The target is the molybdopterin synthase sulfur carrier subunit from Archaea.

Target sequence: MNIKIRAFGRYKDLMGKSEIKIKLKKGKTIWDVIDLLTEKYPILEKEKRFIIVSRNHTYASLETKLQDGDVITIFPPIVSGG

Starting antibody Fv, numbered sequentially along each chain: VH: EVQLVESGGGLVQPGGSLRLSCAASEFFSSHNDMSWVRQAPGKGLEWVSVIDSDGNTYYADSVKGRFTISRDNSKNTLYLQMNSLRAEDTGVYYCAREPAISLKYWGQGTLVTVSS VL: DIQMTQSPSSLSASVGDRVTITCQASQDDDDNINWYQQKPGKAPKLLIFDTDNLQTGVPSRFSASGSGTDFTFTISSLQPEDIATYYCHQNGDDSWTFGQGTRLEIK

Backbone model:
Amino acid sequence: MNIKIRAFGRYKDLMGKSEIKIKLKKGKTIWDVIDLLTEKYPILEKEKRFIIVSRNHTYASLETKLQDGDVITIFPPIVSGG
Amino acid sequence: EVQLVESGGGLVQPGGSLRLSCAASEFFSSHNDMSWVRQAPGKGLEWVSVIDSDGNTYYADSVKGRFTISRDNSKNTLYLQMNSLRAEDTGVYYCAREPAISLKYWGQGTLVTVSS
Amino acid sequence: DIQMTQSPSSLSASVGDRVTITCQASQDDDDNINWYQQKPGKAPKLLIFDTDNLQTGVPSRFSASGSGTDFTFTISSLQPEDIATYYCHQNGDDSWTFGQGTRLEIK
Repeated sequence: MNIKIRAFGRYKDLMGKSEIKIKLKKGKTIWDVIDLLTEKYPILEKEKRFIIVSRNHTYASLETKLQDGDVITIFPPIVSGG
Repeated sequence: EVQLVESGGGLVQPGGSLRLSCAASEFFSSHNDMSWVRQAPGKGLEWVSVIDSDGNTYYADSVKGRFTISRDNSKNTLYLQMNSLRAEDTGVYYCAREPAISLKYWGQGTLVTVSS
Repeated sequence: DIQMTQSPSSLSASVGDRVTITCQASQDDDDNINWYQQKPGKAPKLLIFDTDNLQTGVPSRFSASGSGTDFTFTISSLQPEDIATYYCHQNGDDSWTFGQGTRLEIK
């Protein structure tokens, strides 16, 4: 199952890329995408619980099952005072 | 820190049965795949079985129909029921946890010996 | 099932040498290739996941690359503590296969 991941805001800078492709087994969820990203980019580990995710331009829960060709976008939460 | 501890290994006769357990020291997410990997004495690693987060099970051809993998997430425990054991099933059995696509966490293994 | 063929089966090298191990998949269905180190009497340890990603805490002298069916694992400057057996591992939808292993020794 091929998934495209797009990074937004500071996540693009932390990853050094705006887009990557990954392969995951059938039956995997957005949670598995976040796990893989924090393994690939350990600097994101502190962000793990705060990452906002959309699937194909719609906000999605971590339990959402992936389909081949899905585009997952990650972006940071808006932080007041900053 | 994640620790995995296998138990239930021992000496068993061909055709016999044995149940392996793997206990996790920390609460773990049901989102992780869990695997059994074995290693015959002096030989390489051989994948045996995996159970995914939905409870789907997969087996190597060499054990299909004889082995059953299961998990109890409320007890943080993985099981392998081994039936119709053969001499070639002899080896160290590791449980391993797969957070995404790799076997990141491994136990120390439990020895299964199938011999007359 | 996908077969994973490692080369060489054993290797002897000197401290400071560059060591290269290759792994070939029988089919181009999956590029989720992982690399493990196993020392005698110990469980395997994950070194590299998803073809080229270094696991946290693993020294930078370890690296890997590859695509399609051909994958390469490299130790840039061999150290005495790198004596072990190394395994490649394919993790796919319907197959989980290890290579047969490469035993690495110091001359």

Nothing here is measured in a laboratory: the structures are predicted, and each effect is judged by a computed score for the interface.

Round 1 tests light Asp29→Arg + Asn91→Ile, which is predicted to be tolerated. In CDR-L1, Asp29 only grazes target Lys23, and arginine finds no lasting partner. In CDR-L3, isoleucine keeps Asn91's packing against target Lys25 but cannot form its hydrogen bond, which seems dispensable here. The starting sequence remains the working design.

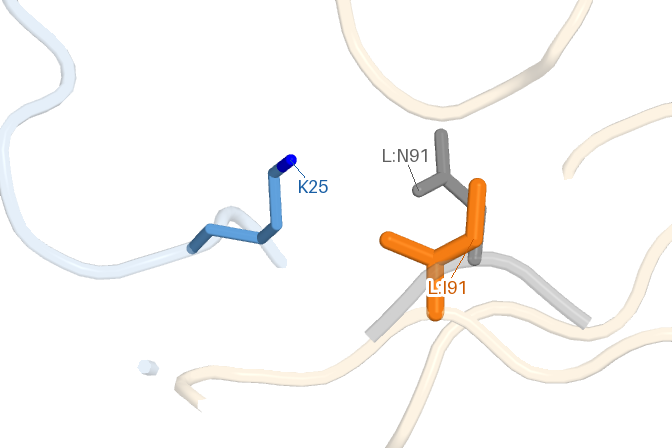
Light Asn91→Ile beside target Lys25, with the old side chain gray, the new one orange and the target blue. These views use one predicted model apiece and draw its polar contacts as dashes; only those that persist from model to model count as bonds in the text.

In round 2, light Asp31→Ala + Asn32→Arg leaves the score about level and is not kept. Alanine gives up Asp31's salt bridge and most of its contact with target Lys23. Its CDR-L1 neighbor Arg32 preserves the hydrogen bond to the Lys23 backbone and adds packing on target Lys23 and Leu24, so loss and gain may cancel.

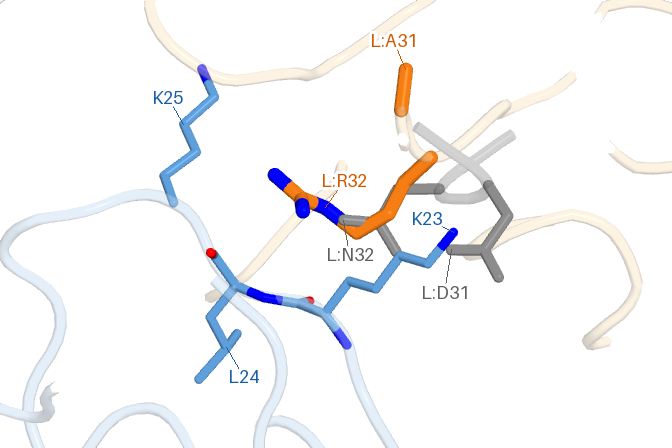
Light Asp31→Ala + Asn32→Arg with target Lys23, Leu24 and Lys25.

Round 3, heavy His31→Tyr + light Phe49→Tyr, underperforms in silico and is dropped. His31 in CDR-H1 rests on target Trp31, while framework Phe49 covers the helical residues Leu36, Glu39 and Lys40 of the target. Both replacements are larger and might crowd these sites, but the variant cannot be placed reliably, leaving the cause uncertain.

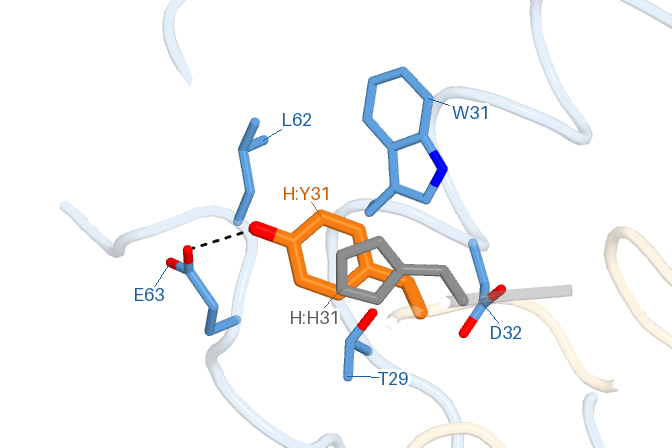
Heavy His31→Tyr near target Trp31, Asp32 and neighboring residues.

Heavy Asp33→Leu + Ile101→Met, in round 4, is predicted to weaken binding and is set aside. Asp33 in CDR-H1 forms salt bridges with target Lys25 and Lys28, and Ile101 in CDR-H3 lies against target Leu24 and Leu36. Leucine cannot pair with the lysines, a plausible cost, although the variant's pose is too uncertain to confirm it.

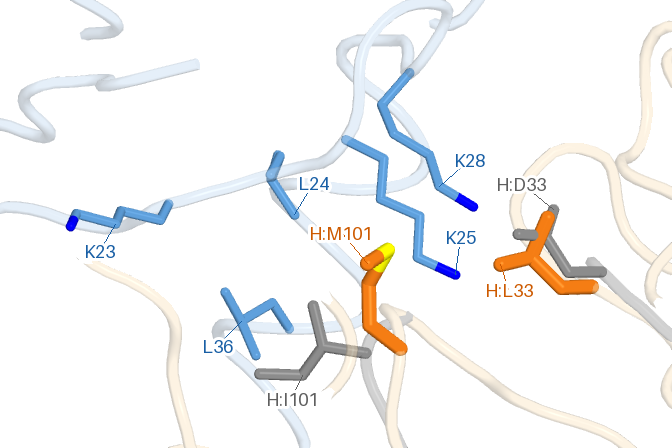
Heavy Asp33→Leu + Ile101→Met laid onto the earlier design's pose, with target Leu24, Lys25, Lys28 and Leu36.

Round 5 brings heavy Ile101→Val + light Asp31→Phe, which is superior by the score and becomes the working design. The shorter valine keeps target Leu36 but lets go of Leu24. Phenylalanine loses the salt bridge to target Lys23 and only brushes that residue. Meanwhile, heavy Glu98, already paired with target Lys25, gains a salt bridge to Lys28. CDR-H3 may be settling more favorably, but neither substitution can be credited alone.

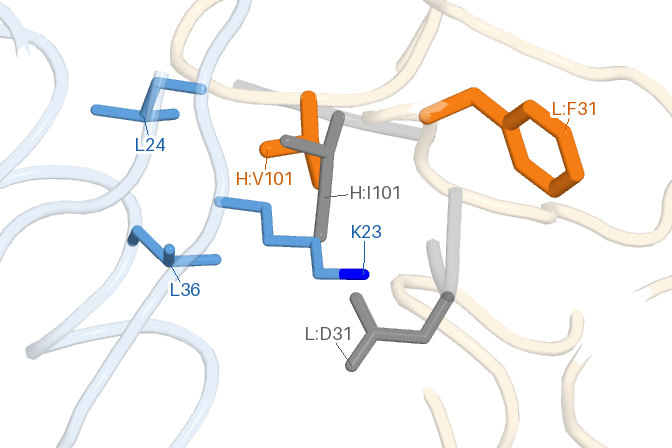
Heavy Ile101→Val + light Asp31→Phe with target Lys23, Leu24 and Leu36.

In round 6, heavy Asn32→Pro + Asp33→Lys is predicted to be severely damaging and is discarded. Proline removes the amide through which Asn32 hydrogen-bonds to target Asp35, and it constrains the CDR-H1 backbone. Lysine puts a positive charge where Asp33 paired with target Lys25 and Lys28. Repulsion is a reasonable suspect, though no dependable pose emerges.

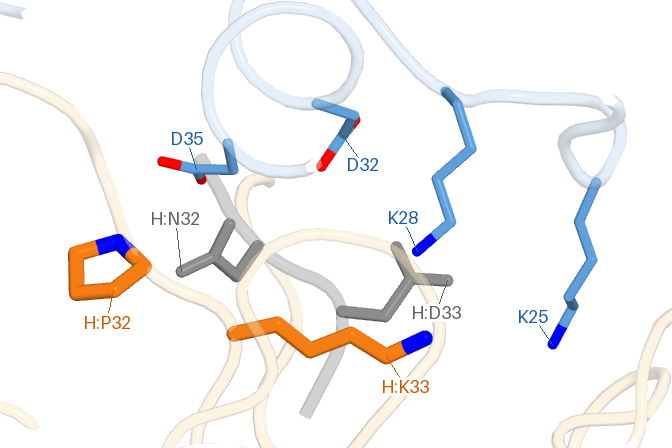
Heavy Asn32→Pro + Asp33→Lys with target Lys25, Lys28, Asp32 and Asp35.

Round 7 makes one substitution, heavy Pro99→Val, which is predicted to strengthen binding greatly and joins the working design. Both side chains pack from CDR-H3 against target Asp35, and light Trp96 actually loses its packing on target Lys25, so the contacts do not explain the gain. Removing the proline ring may let the loop fit the target's helix more comfortably.

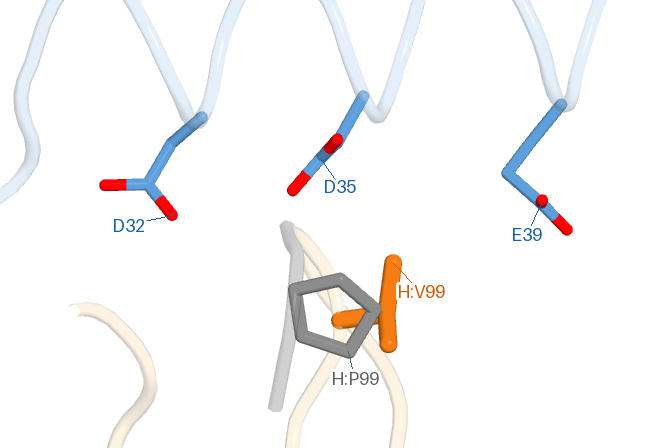
Heavy Pro99→Val with target Asp32, Asp35 and Glu39.

Heavy Asp54→Glu makes no appreciable difference to the score in round 8 and is not adopted. The longer CDR-H2 side chain retains the salt bridge to target Lys65 and adds some packing against it. Either acid apparently reaches this flexible loop lysine.

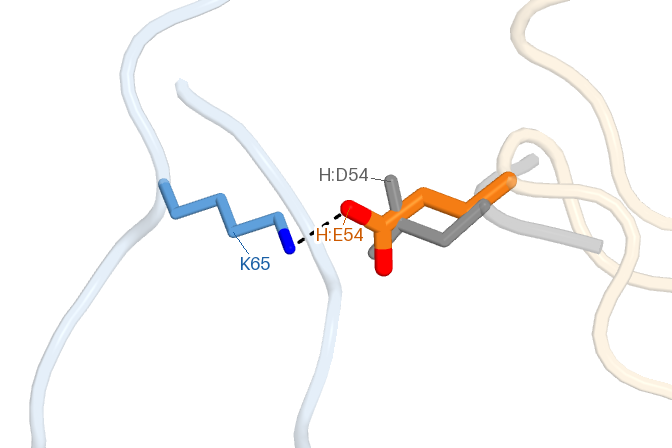
Heavy Asp54→Glu beside target Lys65.

In round 9, light Asp29→Thr + Trp96→Gln outperforms the working design in silico and replaces it. Threonine just reaches target Lys23, where aspartate had no stable contact. Glutamine in CDR-L3, like the tryptophan before it, only skims target Lys25. These faint contacts account for little, and the contributions of the two substitutions cannot be separated.

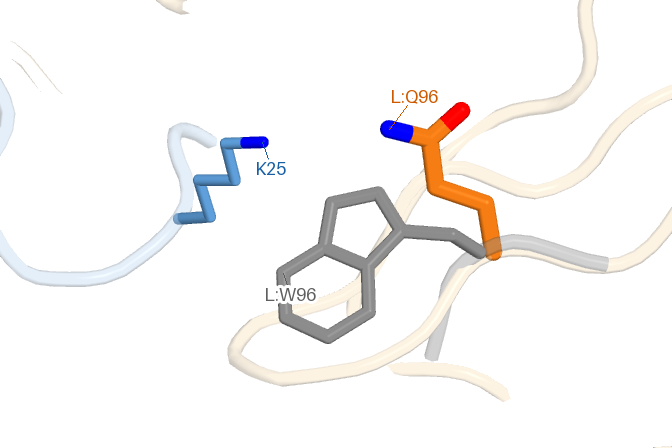
Light Trp96→Gln near target Lys25.

Round 10, light Phe49→Leu + Gln96→Tyr, is inferior by the score and is rejected. Leucine holds only target Glu39, whereas the ring also covered Leu36 and Lys40. Tyrosine gains a hydrogen bond and packing with target Lys25, and light Asp50 and Asn53 now pack on Lys40. However, heavy Ala100 loses its backbone hydrogen bond to target Lys28, and light Phe31, by now resting on Lys25, loses that contact. The new interactions seem not to repay the lost ones.

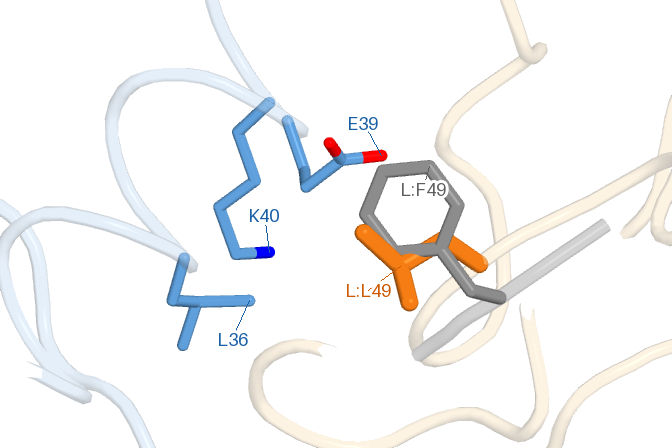
Light Phe49→Leu with target Leu36, Glu39 and Lys40.

Heavy Ser29→Asp is predicted to be tolerated in round 11, and the working design stands. Serine in CDR-H1 leans on target Trp31, whereas aspartate has no persistent contact, suggesting that this packing contributes little.

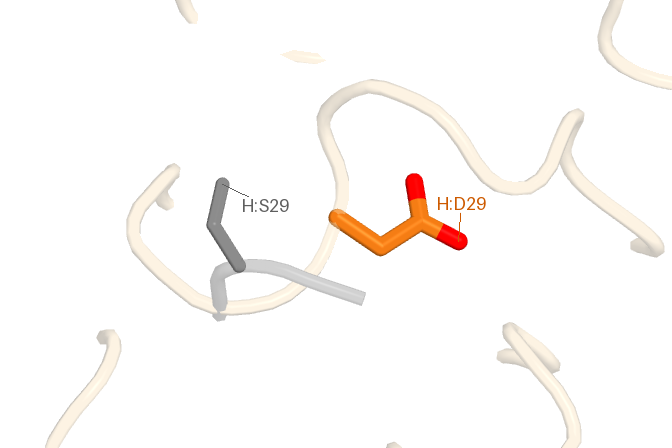
Heavy Ser29→Asp, with the old binder laid onto the new pose and no target residue close enough to draw.

Round 12 tries heavy Thr57→Ala + light Asn53→Ser, which scores much like the working design and is not retained. Heavy position 57 in CDR-H2 does not engage the target with either residue. In CDR-L2, serine turns a glancing contact with target Lys40 into a hydrogen bond, and light Asp50 adds packing there. Since Asp50 already pairs with that lysine, a second polar partner may add little.

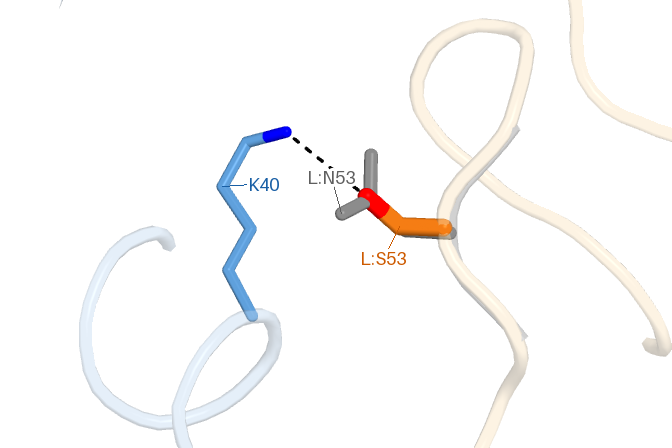
Light Asn53→Ser beside target Lys40.

In round 13, light Asp50→Leu + Asn91→Ser underperforms badly in silico and is abandoned. Serine preserves the hydrogen bond to target Lys25, but leucine trades the Lys40 salt bridge for packing on target Leu36. Heavy Val101 loses its own hold on Leu36, heavy Ala100 comes off target Asp35, and light Asp93 stops packing on Lys25. Although light Asn53 picks up a hydrogen bond to Lys40, the missing charge pair and disturbed CDR-H3 probably outweigh it.

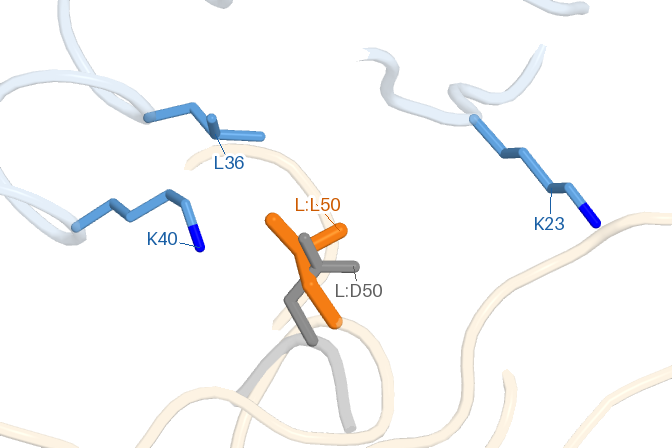
Light Asp50→Leu with target Lys23, Leu36 and Lys40.

Light Asp93→Trp, in round 14, is predicted to weaken binding, so aspartate stays. From CDR-L3, Asp93 packs on target Lys25 and Lys26 and hydrogen-bonds to the Lys26 backbone. Tryptophan keeps only the Lys26 packing, and light Phe31 also slips off Lys25. A small acid appears to suit this basic loop better than a bulky ring.

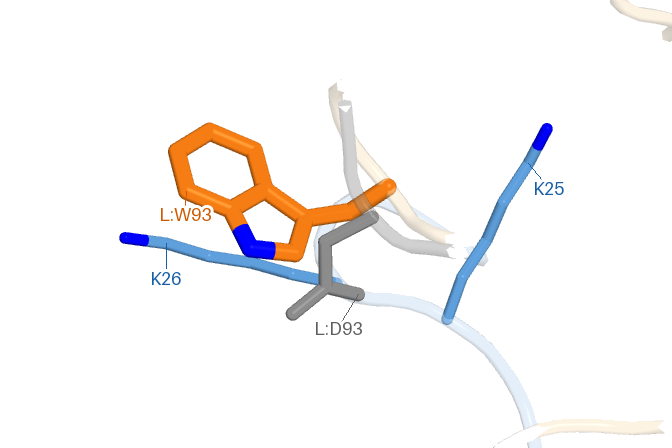
Light Asp93→Trp with target Lys25 and Lys26.

Round 15, heavy Asp33→Glu + light Asp50→Phe, is far inferior by the score and is not carried forward. Glutamate pairs with target Lys25 but no longer with Lys28. Phenylalanine forfeits the Lys40 salt bridge and lies on target Ile22 instead. Light Asp30 and Asn53 gain contacts with target Lys23 and Lys40, respectively, but light Phe31 and Asp93 leave Lys25, and the Lys26 backbone hydrogen bond disappears. As in round 13, a hydrophobic residue at light position 50 accompanies a large decline, though neither round isolates it.

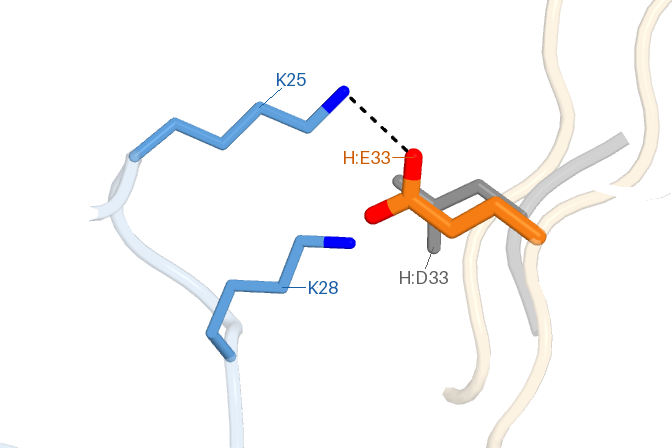
Heavy Asp33→Glu with target Lys25 and Lys28.

In round 16, heavy Met34→Leu is predicted to be neutral and is left out. Neither residue at this CDR-H1 position makes sustained contact with the target, consistent with a conservative hydrophobic exchange having little effect.

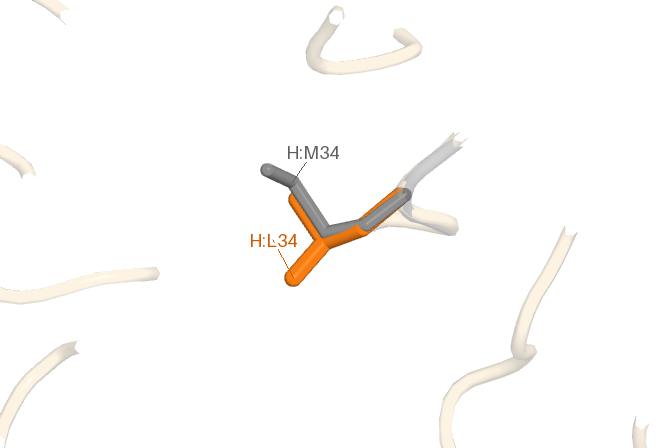
Heavy Met34→Leu, with no target residue close enough to draw.

Round 17 tests heavy Val101→Ile + light Phe31→Asp, which is predicted to be highly damaging and is declined. This reverses round 5. Isoleucine loses target Leu36 and merely grazes Leu24 and Lys28, while aspartate replaces none of the ring's packing on Leu24 and Lys25. Heavy Asp33 and Glu98 both lose their salt bridges to Lys25. Light Asp93 exchanges its packing on Lys25 for a backbone hydrogen bond, and light Asp30 meets target Lys23. Together, Val101 and Phe31 seem to support the charge network around Lys25.

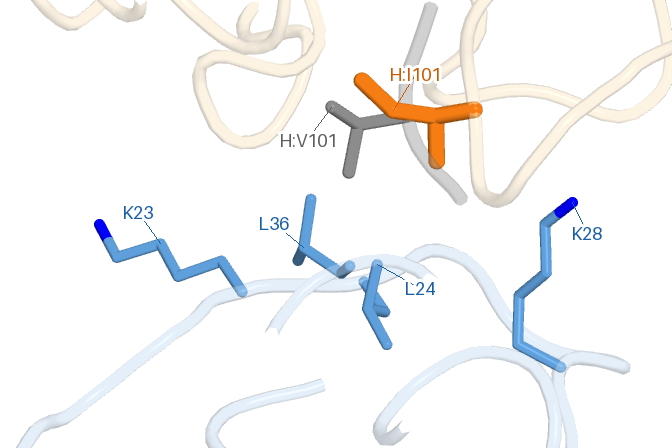
Heavy Val101→Ile with target Lys23, Leu24, Lys28 and Leu36.

The best design overall is the one reached in round 9, carrying heavy Pro99→Val + Ile101→Val and light Asp29→Thr + Asp31→Phe + Trp96→Gln. It is far superior to the start by the score, and its interface is predicted with confidence.

Final sequence: VH: EVQLVESGGGLVQPGGSLRLSCAASEFFSSHNDMSWVRQAPGKGLEWVSVIDSDGNTYYADSVKGRFTISRDNSKNTLYLQMNSLRAEDTGVYYCAREVAVSLKYWGQGTLVTVSS VL: DIQMTQSPSSLSASVGDRVTITCQASQDTDFNINWYQQKPGKAPKLLIFDTDNLQTGVPSRFSASGSGTDFTFTISSLQPEDIATYYCHQNGDDSQTFGQGTRLEIK

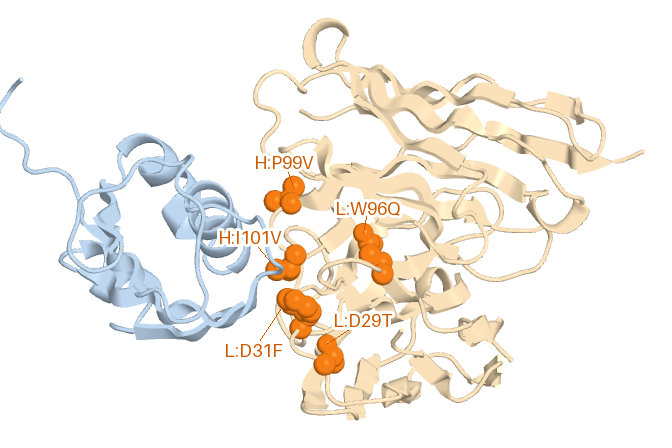
The final complex, with the target pale blue, the binder pale orange and the side chains that differ from the start as orange spheres.

For this target, the predictions favor acidic side chains facing its lysines: heavy Asp33 and Glu98 at Lys25 and Lys28, light Asp50 at Lys40, light Asp93 at the Lys25–Lys26 loop, and either acid at heavy position 54 for Lys65. Against the helical surface around target Asp35, Leu36 and Glu39, they favor compact nonpolar residues at heavy Val99, Ala100 and Val101, flanked by the ring of light Phe49. Light Phe31 covers target Leu24 and Lys25, heavy His31 meets Trp31 and Asp35, and heavy Lys104 pairs with Glu39. Heavy positions 29, 34 and 57 and light position 53 appear more forgiving.

The predictions argue against proline at heavy position 99 and tryptophan at light position 93. On the less direct evidence of paired substitutions, they also disfavor replacing heavy Asp33, even with glutamate, making light position 50 hydrophobic, exchanging light Phe49 for leucine or tyrosine, and restoring heavy Ile101 together with light Asp31.